The target is a DUF4327 domain-containing protein from Cyanobacterium aponinum.

Target sequence: MPRKQVIHPMVKLQQKVSSLVNSQIISPDDSIGKIALLFGSDWAFLKSELISFGFSMQDPVRDLLVVQKWDD

Starting nanobody binder, numbered sequentially rather than by an antibody scheme: QVQLQESGGGLVQAGGSLRLSCAAAGRTSSIRRMGWFRQAPGKEREFVGTMNLVRGSTYYADSVKGRFIISRDNAKNTVYLQMNSLKPEDTAVYYCAAMVRTSSGVYTSRYWGQGTQVTVSS

Backbone model:
Amino acid sequence: MPRKQVIHPMVKLQQKVSSLVNSQIISPDDSIGKIALLFGSDWAFLKSELISFGFSMQDPVRDLLVVQKWDD
Amino acid sequence: QVQLQESGGGLVQAGGSLRLSCAAAGRTSSIRRMGWFRQAPGKEREFVGTMNLVRGSTYYADSVKGRFIISRDNAKNTVYLQMNSLKPEDTAVYYCAAMVRTSSGVYTSRYWGQGTQVTVSS
């Protein structure tokens, strides 16, 4: 089976959040937990992944956006 | 380079208690948080609880609040999960995790233990 290019889930999250910041829908200073409503049913998975990389829901969105490498 | 070793899993009757341990080795001074996750057969791995090793604060999934308690020893290289009032729904492989981030925040990594089986019989 040929290998597909798959965007890392955390990179995909960063891209969406960056778009929301650029459109001024959210602020880089908003807590990560405050964006939950924007992700609907995907949030349970995304929250668990963020926690497993050491984020808390009180961390600012800026901390998510600064990550350049997700090592697992 | 962080190595994690879980212990303390086993078989326990509903209503019982069990204490899991996770010992960290290697570059332990870089660990910012440690936590517990679990995976039941046919389900996705789910968050159980974490501890901020700098501040000592804890955070738990709703399904375990009031029943599970994370603690650490004074050396801060070992965390524990005290599981009380166990239910058959708590049956899973329990994984310890350690979370490392650089001071700049541009590089983040996570490390997993091998897992320890907890089985809660009715």
């Amino acid at each position: 089976m040929p290998r597909k290019q798959v965007i890392h889930p955390m990179v995909k999250l960063q891209q969406k959040v960056s778009s929301l910041v650029n459109s001024q829908i959210i602020s880089p200073d908003d807590s990560i937990g405050k964006i939950a409503l924007l992700f609907g049913s995907d949030w349970a998975f995304l929250k668990s992944e963020l926690i497993s990389f050491g984020f808390s829901m009180q961390d600012p969105v800026r901390d998510l956006l600064v990550v350049q490498k997700w090592d697992d | 380079q962080v190595q994690l070793q879980e212990s303390g899993g086993g078989l326990v009757q509903a209503g019982g208690s069990l204490r899991l341990s996770c010992a960290a080795a290697g570059r332990t001074s870089s660990i910012r948080r440690m936590g517990w996750f679990r995976q039941a057969p046919g389900k996705e791995r789910e968050f159980v609880g974490t501890m901020n090793l700098v501040r000592g604060s804890t955070y738990y999934a709703d399904s375990v609040k009031g029943r599970f308690i994370i603690s650490r020893d004074n050396a801060k290289n070992t965390v524990y999960l005290q599981m009380n009032s166990l239910k058959p729904e708590d049956t899973a492989v329990y994984y310890c995790a350690a979370m490392v981030r650089t001071s700049s925040g541009v590089y983040t990594s996570r490390y997993w233990g091998q897992g320890t089986q907890v089985t809660v019989s009715s």

The structures and binding effects described here, however plausible, are computed predictions rather than measurements.

T50->F in the binder's CDR2 is expected to lower affinity for the target. The threonine only grazes target I51, whereas phenylalanine rests against both I51 and S52 in a target helix. The added contact does not account for the loss, though a rigid ring may be hard to accommodate here. The starting design remains the parent sequence, the best so far and the basis for the next mutant.

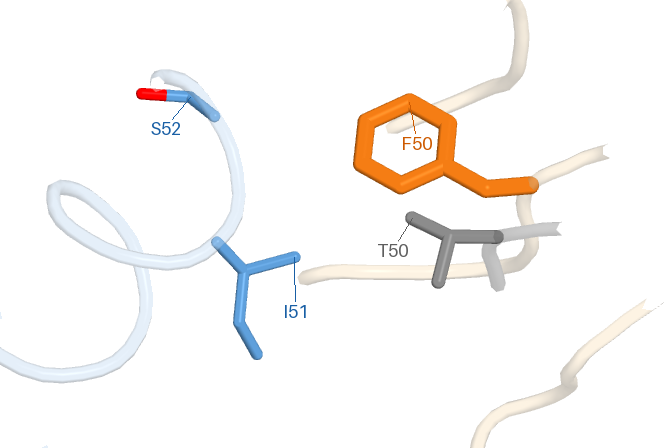
T50->F beside target I51 and S52, with the old side chain in gray, the new one in orange and target residues in blue. The close-ups each come from a single predicted structure, whose polar contacts are dashed; a bond that most other predictions lack is treated as absent in the text.

G105->L in CDR3, compared with the parent sequence, is predicted to reduce affinity sharply. The glycine makes only marginal contact with target V66 and V67, and the leucine mutant cannot be placed on the target with confidence. Such faint original contacts offer no explanation for so large an effect. G105 is retained.

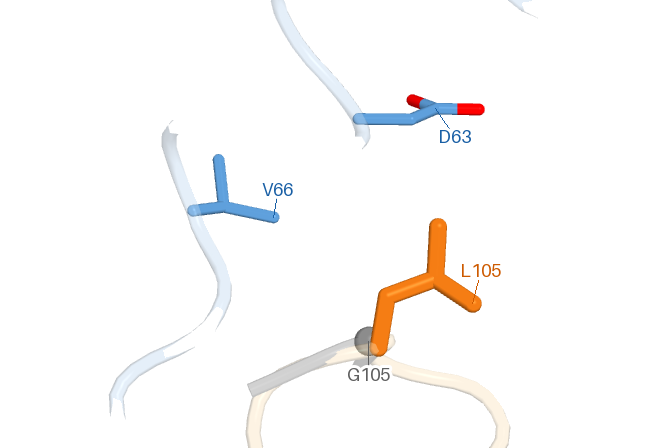
G105->L with target D63 and V66.

For M99->H in CDR3, the prediction is weaker binding. Methionine lies against target S52, F53 and G54, where a helix gives way to a loop. Histidine gains a hydrogen bond to the F53 backbone and still touches F53 and G54, but loses S52. Its stiff ring may suit this spot less well than a flexible chain, despite the new bond. The replacement is dropped.

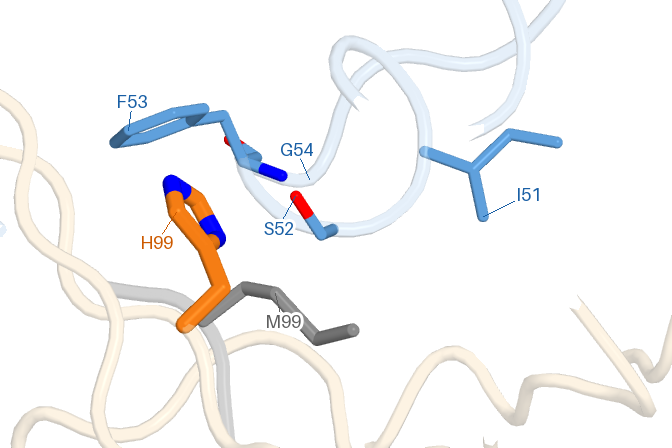
M99->H with target I51, S52, F53 and G54.

With T108->W in CDR3, binding is expected to fall far below that of the parent sequence. The threonine hydrogen-bonds to the backbone of target F53 and touches W70, while its main chain pairs with K69 and D71 of a target strand. The tryptophan mutant has no reliable binding pose. A residue held this close by backbone bonds probably lacks room for a double ring, and T108 stays.

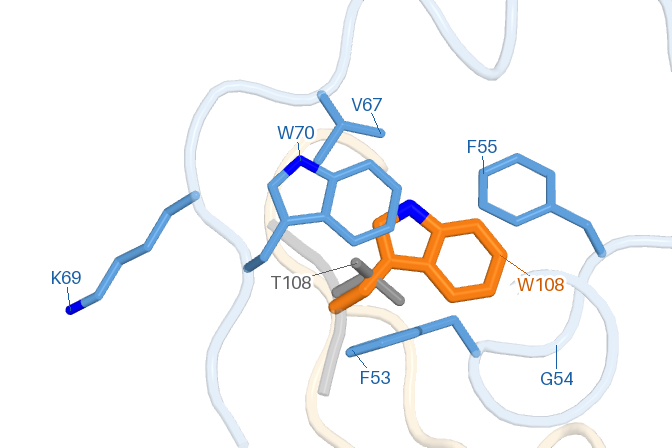
T108->W with target F53, G54, F55, V67, K69 and W70.

S109->Y in the binder's CDR3 is expected to lower affinity greatly. The small serine sits against target D71, next to the backbone pairing made by binder T108. With tyrosine, no trustworthy complex emerges, perhaps because the ring crowds this closely fitted stretch. The parent sequence is unchanged.

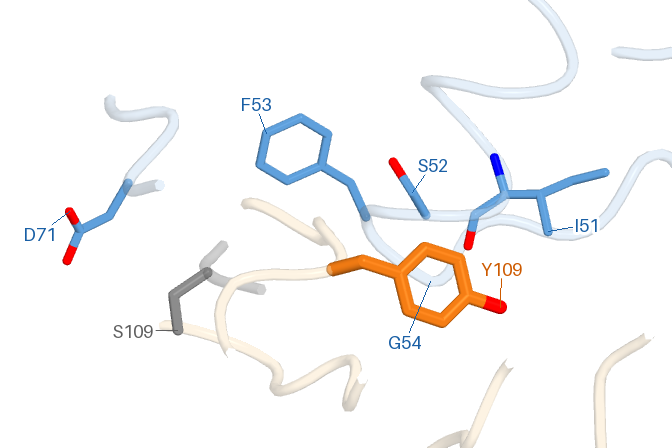
S109->Y laid onto the earlier design's pose, with target I51, S52, F53, G54 and D71.

Y107->V in CDR3, compared with the parent sequence, is predicted to enhance affinity. Tyrosine contacts target K69 and D71 and hydrogen-bonds to the latter. Valine keeps only the K69 contact, but binder S109 now supplies a hydrogen bond to D71. Side chains branched at the beta carbon favor an extended backbone, so valine may help CDR3 lie along the target strand. This mutant becomes the parent sequence.

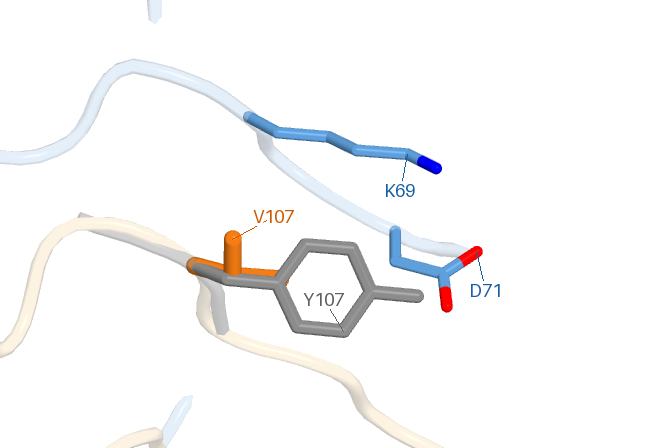
Y107->V with target K69 and D71.

The prediction for V106->G in CDR3 is reduced binding. Both residues form main-chain hydrogen bonds with target Q68 and K69, but only valine has a side chain to rest on Q68. Glycine gives up that contact and probably loosens a segment that must hold its shape to pair with the target. V106 is kept.

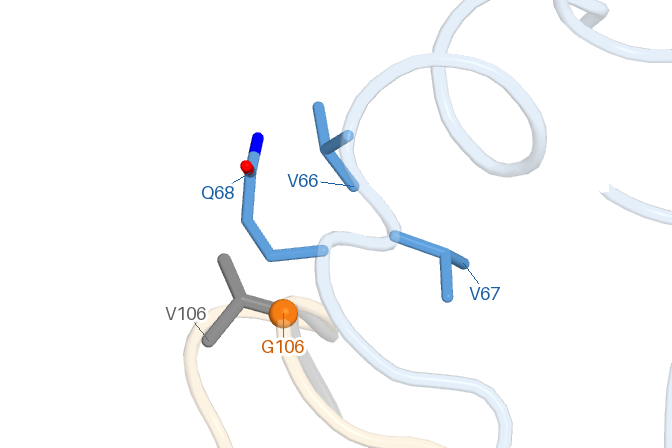
V106->G with target V66, V67 and Q68.

Once R33->T is introduced in CDR1, binding is expected to increase relative to the parent sequence. The long arginine merely brushes target G54, whereas threonine hydrogen-bonds to the backbone of target S52. Elsewhere, binder T50 settles against target I51, and binder S109 loses its packing on target D71. A short polar side chain seems better matched to the nearby helix backbone than a long, mobile one. The replacement is carried forward.

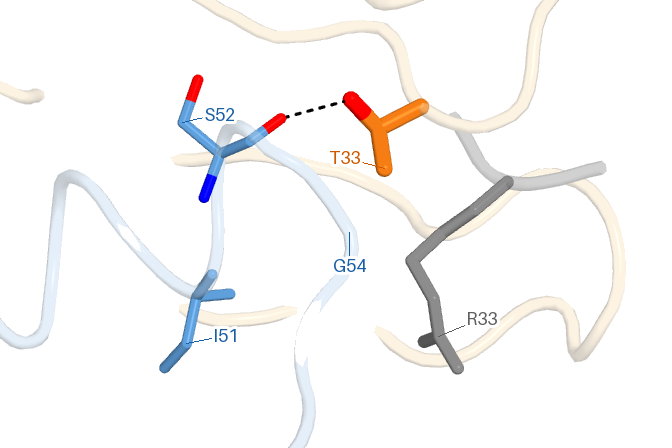
R33->T with target I51, S52 and G54.

R101->G in the binder's CDR3 is expected to lower affinity severely. In the parent sequence, the arginine hydrogen-bonds to the backbone of target F53 and lies against F55. The glycine mutant yields no dependable pose. Losing the side chain removes both polar and nonpolar contact surface, and added flexibility in CDR3 may compound the loss. R101 stays.

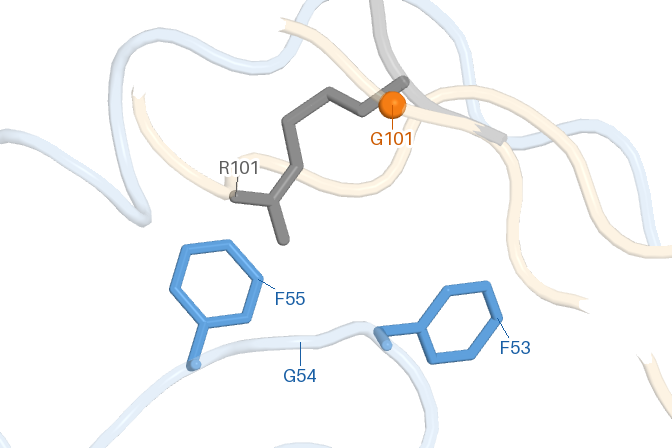
R101->G laid onto the earlier design's pose, with target F53, G54 and F55.

T108->I, compared with the parent sequence, is predicted to enhance affinity. Threonine at this stage touches target F53 and W70. Isoleucine reaches F55 and V67 as well, while preserving the main-chain bonds to K69 and D71. These four nonpolar target residues appear to form a pocket that suits a medium aliphatic side chain, though not the much larger tryptophan.

Around it, binder T50 gains contact with target S52, binder S109 trades its hydrogen bond to target D71 for simple packing, and binder R101 loses its bond to the target F53 backbone. Better filling of the pocket presumably outweighs the lost bonds, and I108 joins the parent sequence.

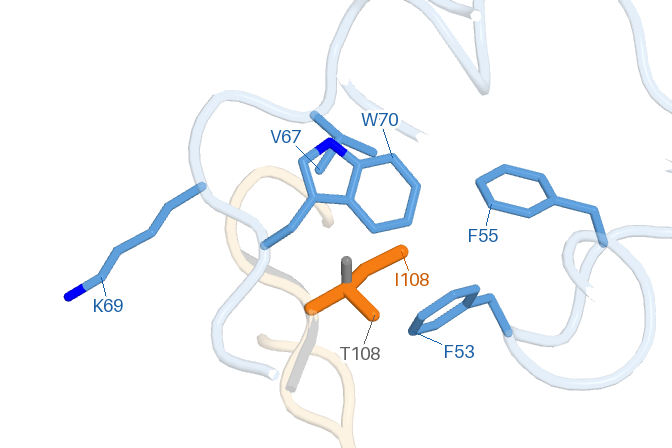
T108->I with target F53, F55, V67, K69 and W70.

For M99->S, the prediction is stronger binding. Methionine now touches only target F53, and serine keeps that contact while adding a hydrogen bond to the S52 backbone. Binder R101 also bonds to the backbone of target F53 and G54, although binder T50 loses contact with target S52. Histidine also offered a hydrogen bond here, so serine's advantage probably lies in supplying one from a much smaller side chain. This mutant is the new parent sequence.

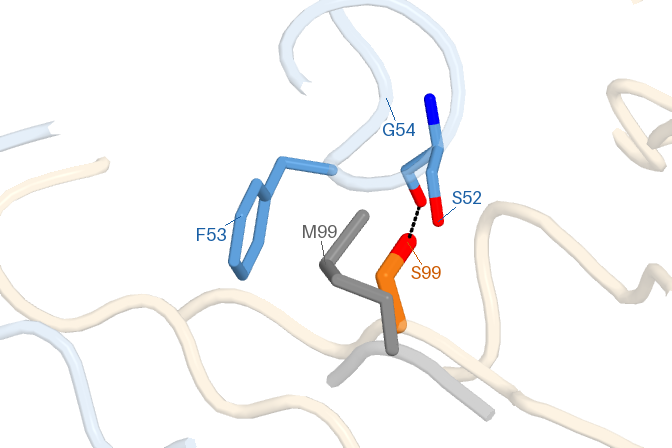
M99->S with target S52, F53 and G54.

When S109->Y is made in this parent sequence, binding is expected to decrease steeply. The serine now scarcely touches target D71, yet tyrosine again leaves the binder without a credible pose. The same result in two backgrounds suggests that the trouble comes from the added bulk more than from any lost serine contact. S109 is retained.

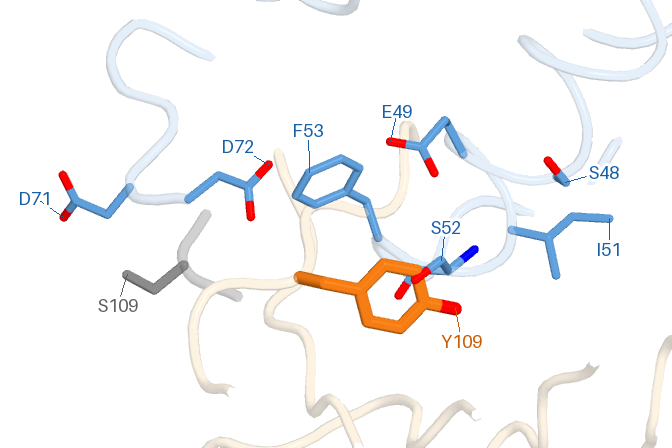
S109->Y laid onto the earlier design's pose, with target S48, E49, I51, S52, F53, D71 and D72.

G105->K in the binder is expected to leave affinity essentially intact. Like glycine, lysine only skims target V66 and V67, and it comes faintly within reach of D63. Binder R101 exchanges its bonds to the backbone of target F53 and G54 for one to the D63 backbone. Since a long side chain is tolerated, size alone cannot explain the earlier leucine result. The parent sequence keeps glycine.

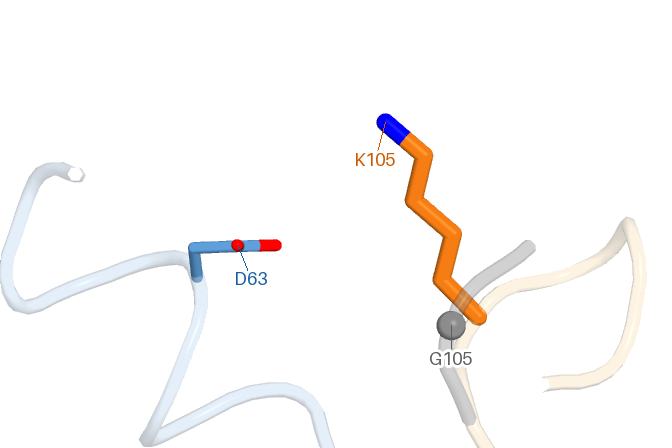
G105->K with target D63.

V107->I, compared with the parent sequence, is predicted to preserve affinity. Both side chains rest on target K69, and the extra carbon finds no new partner. The tie is consistent with a preference for a beta-branched aliphatic residue along this strand, with little to choose between the two. V107 remains.

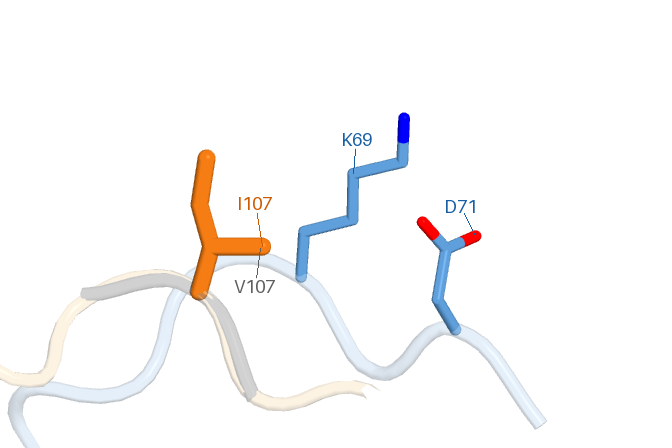
V107->I with target K69 and D71.

For I108->L, the prediction is no appreciable change in binding. Leucine contacts the same target residues, F53, F55, V67 and W70, and maintains the backbone pairing with K69 and D71. The pocket seems to care more about nonpolar character and approximate size than about where the chain branches. I108 is kept.

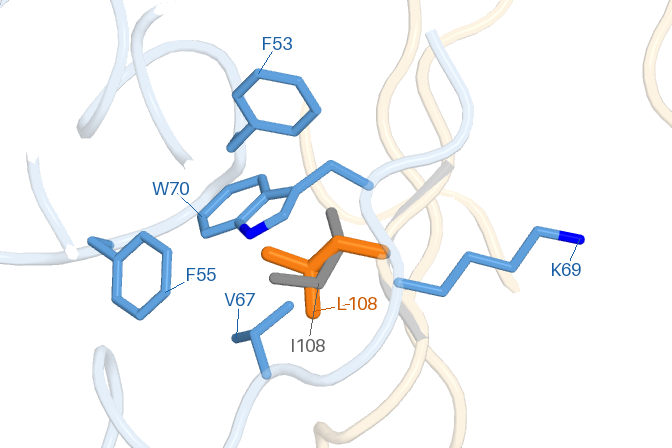
I108->L with target F53, F55, V67, K69 and W70.

With G105->T, binding is expected to stay about level with the parent sequence. Glycine's slight contact with target V66 and V67 disappears, and threonine finds no lasting partner. Binder R101 loses its bond to the target F53 backbone at no evident cost. Position 105 thus accepts two quite different polar residues without benefit, and the replacement is not adopted.

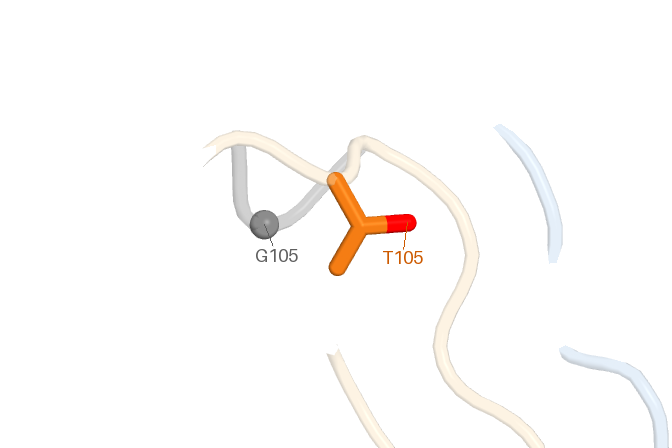
G105->T, with no target residue close enough to be drawn.

S99->R in the binder is expected to lower affinity drastically. Serine fits against target F53 and bonds to the S52 backbone, whereas the arginine mutant has no convincing bound arrangement. Together with methionine and histidine, this result suggests a confined site where a small polar group fits best and a long charged one is disruptive. S99 stays.

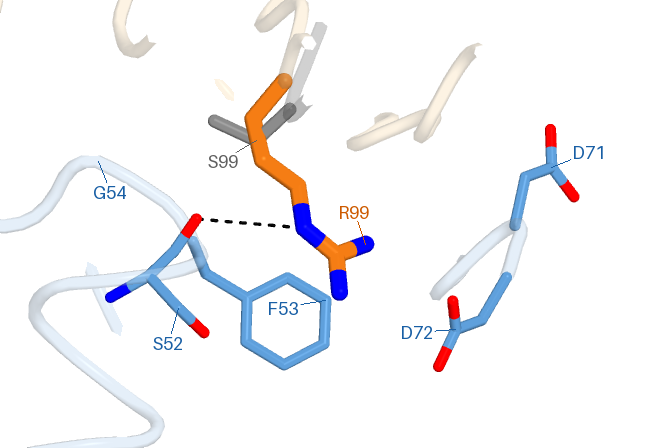
S99->R with target S52, F53, G54, D71 and D72.

I108->V, compared with the parent sequence, is predicted to leave affinity about the same. Valine retains target F53, V67 and W70 and the backbone pairing, but no longer reaches F55, and binder R101 loses its bond to the target F53 backbone. Valine is close to threonine in shape, so the earlier gain at this position may owe more to nonpolar character than to reaching F55. The parent sequence keeps isoleucine.

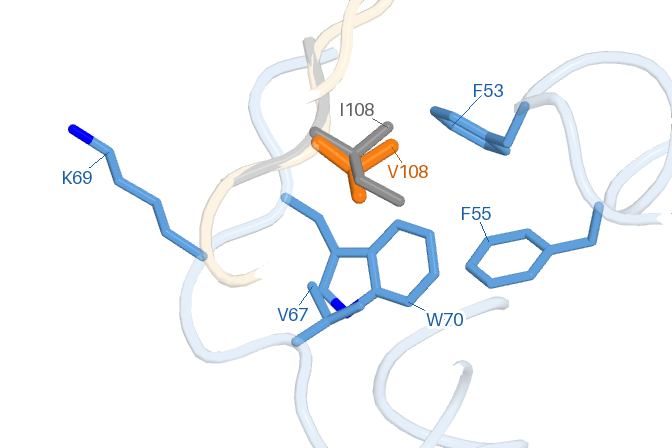
I108->V with target F53, F55, V67, K69 and W70.

The prediction for V106->I is essentially unchanged binding. Isoleucine reproduces valine's contact with target Q68 and its main-chain bonds to Q68 and K69. Set beside the glycine mutant, this suggests that a branched side chain is useful here but that enlarging it adds nothing. V106 is retained.

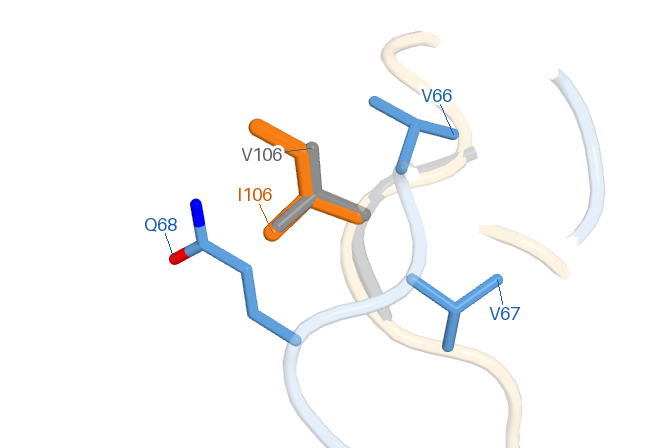
V106->I with target V66, V67 and Q68.

The best design overall carries R33->T, M99->S, Y107->V and T108->I. It is predicted to bind far better than the starting nanobody, and its interface is modelled with confidence.

Final sequence: QVQLQESGGGLVQAGGSLRLSCAAAGRTSSIRTMGWFRQAPGKEREFVGTMNLVRGSTYYADSVKGRFIISRDNAKNTVYLQMNSLKPEDTAVYYCAASVRTSSGVVISRYWGQGTQVTVSS

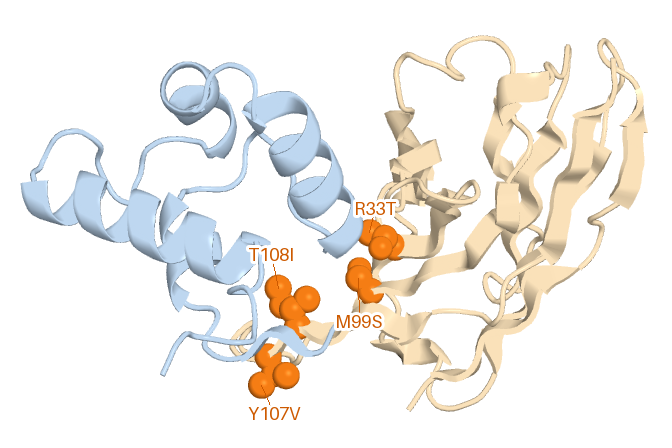
The whole final complex, with the target in pale blue, the binder in pale orange and the side chains that differ from the start as orange spheres.

For this target, the predictions favor a CDR3 that pairs its backbone with target Q68, K69 and D71 through binder positions 106, 108 and 110. Valine or isoleucine suits positions 106 and 107. Position 108 does best with isoleucine, leucine or valine, directed into the nonpolar patch formed by target F53, F55, V67 and W70.

At the end of the target helix, the predictions favor small hydroxyl-bearing residues, binder T33 and S99, which both hydrogen-bond to the backbone of target S52. Binder R101 is worth keeping beside target F53 and G54, although its individual bonds can shift without a predicted penalty. Binder R110 forms salt bridges with target E49 and D72, binder W112 hydrogen-bonds to D72, and binder F37, F47 and Y59 cover the target helix. These five binder residues were never replaced, so their importance is inferred from contacts alone.

The predictions argue against phenylalanine at binder position 50, histidine or arginine at 99, tryptophan at 108 and tyrosine at 109, all of which may crowd the interface. They also disfavor glycine at 101 and 106, where a useful side chain is lost. Position 105 tolerates glycine, lysine or threonine, while leucine is best avoided there for reasons the contacts do not reveal.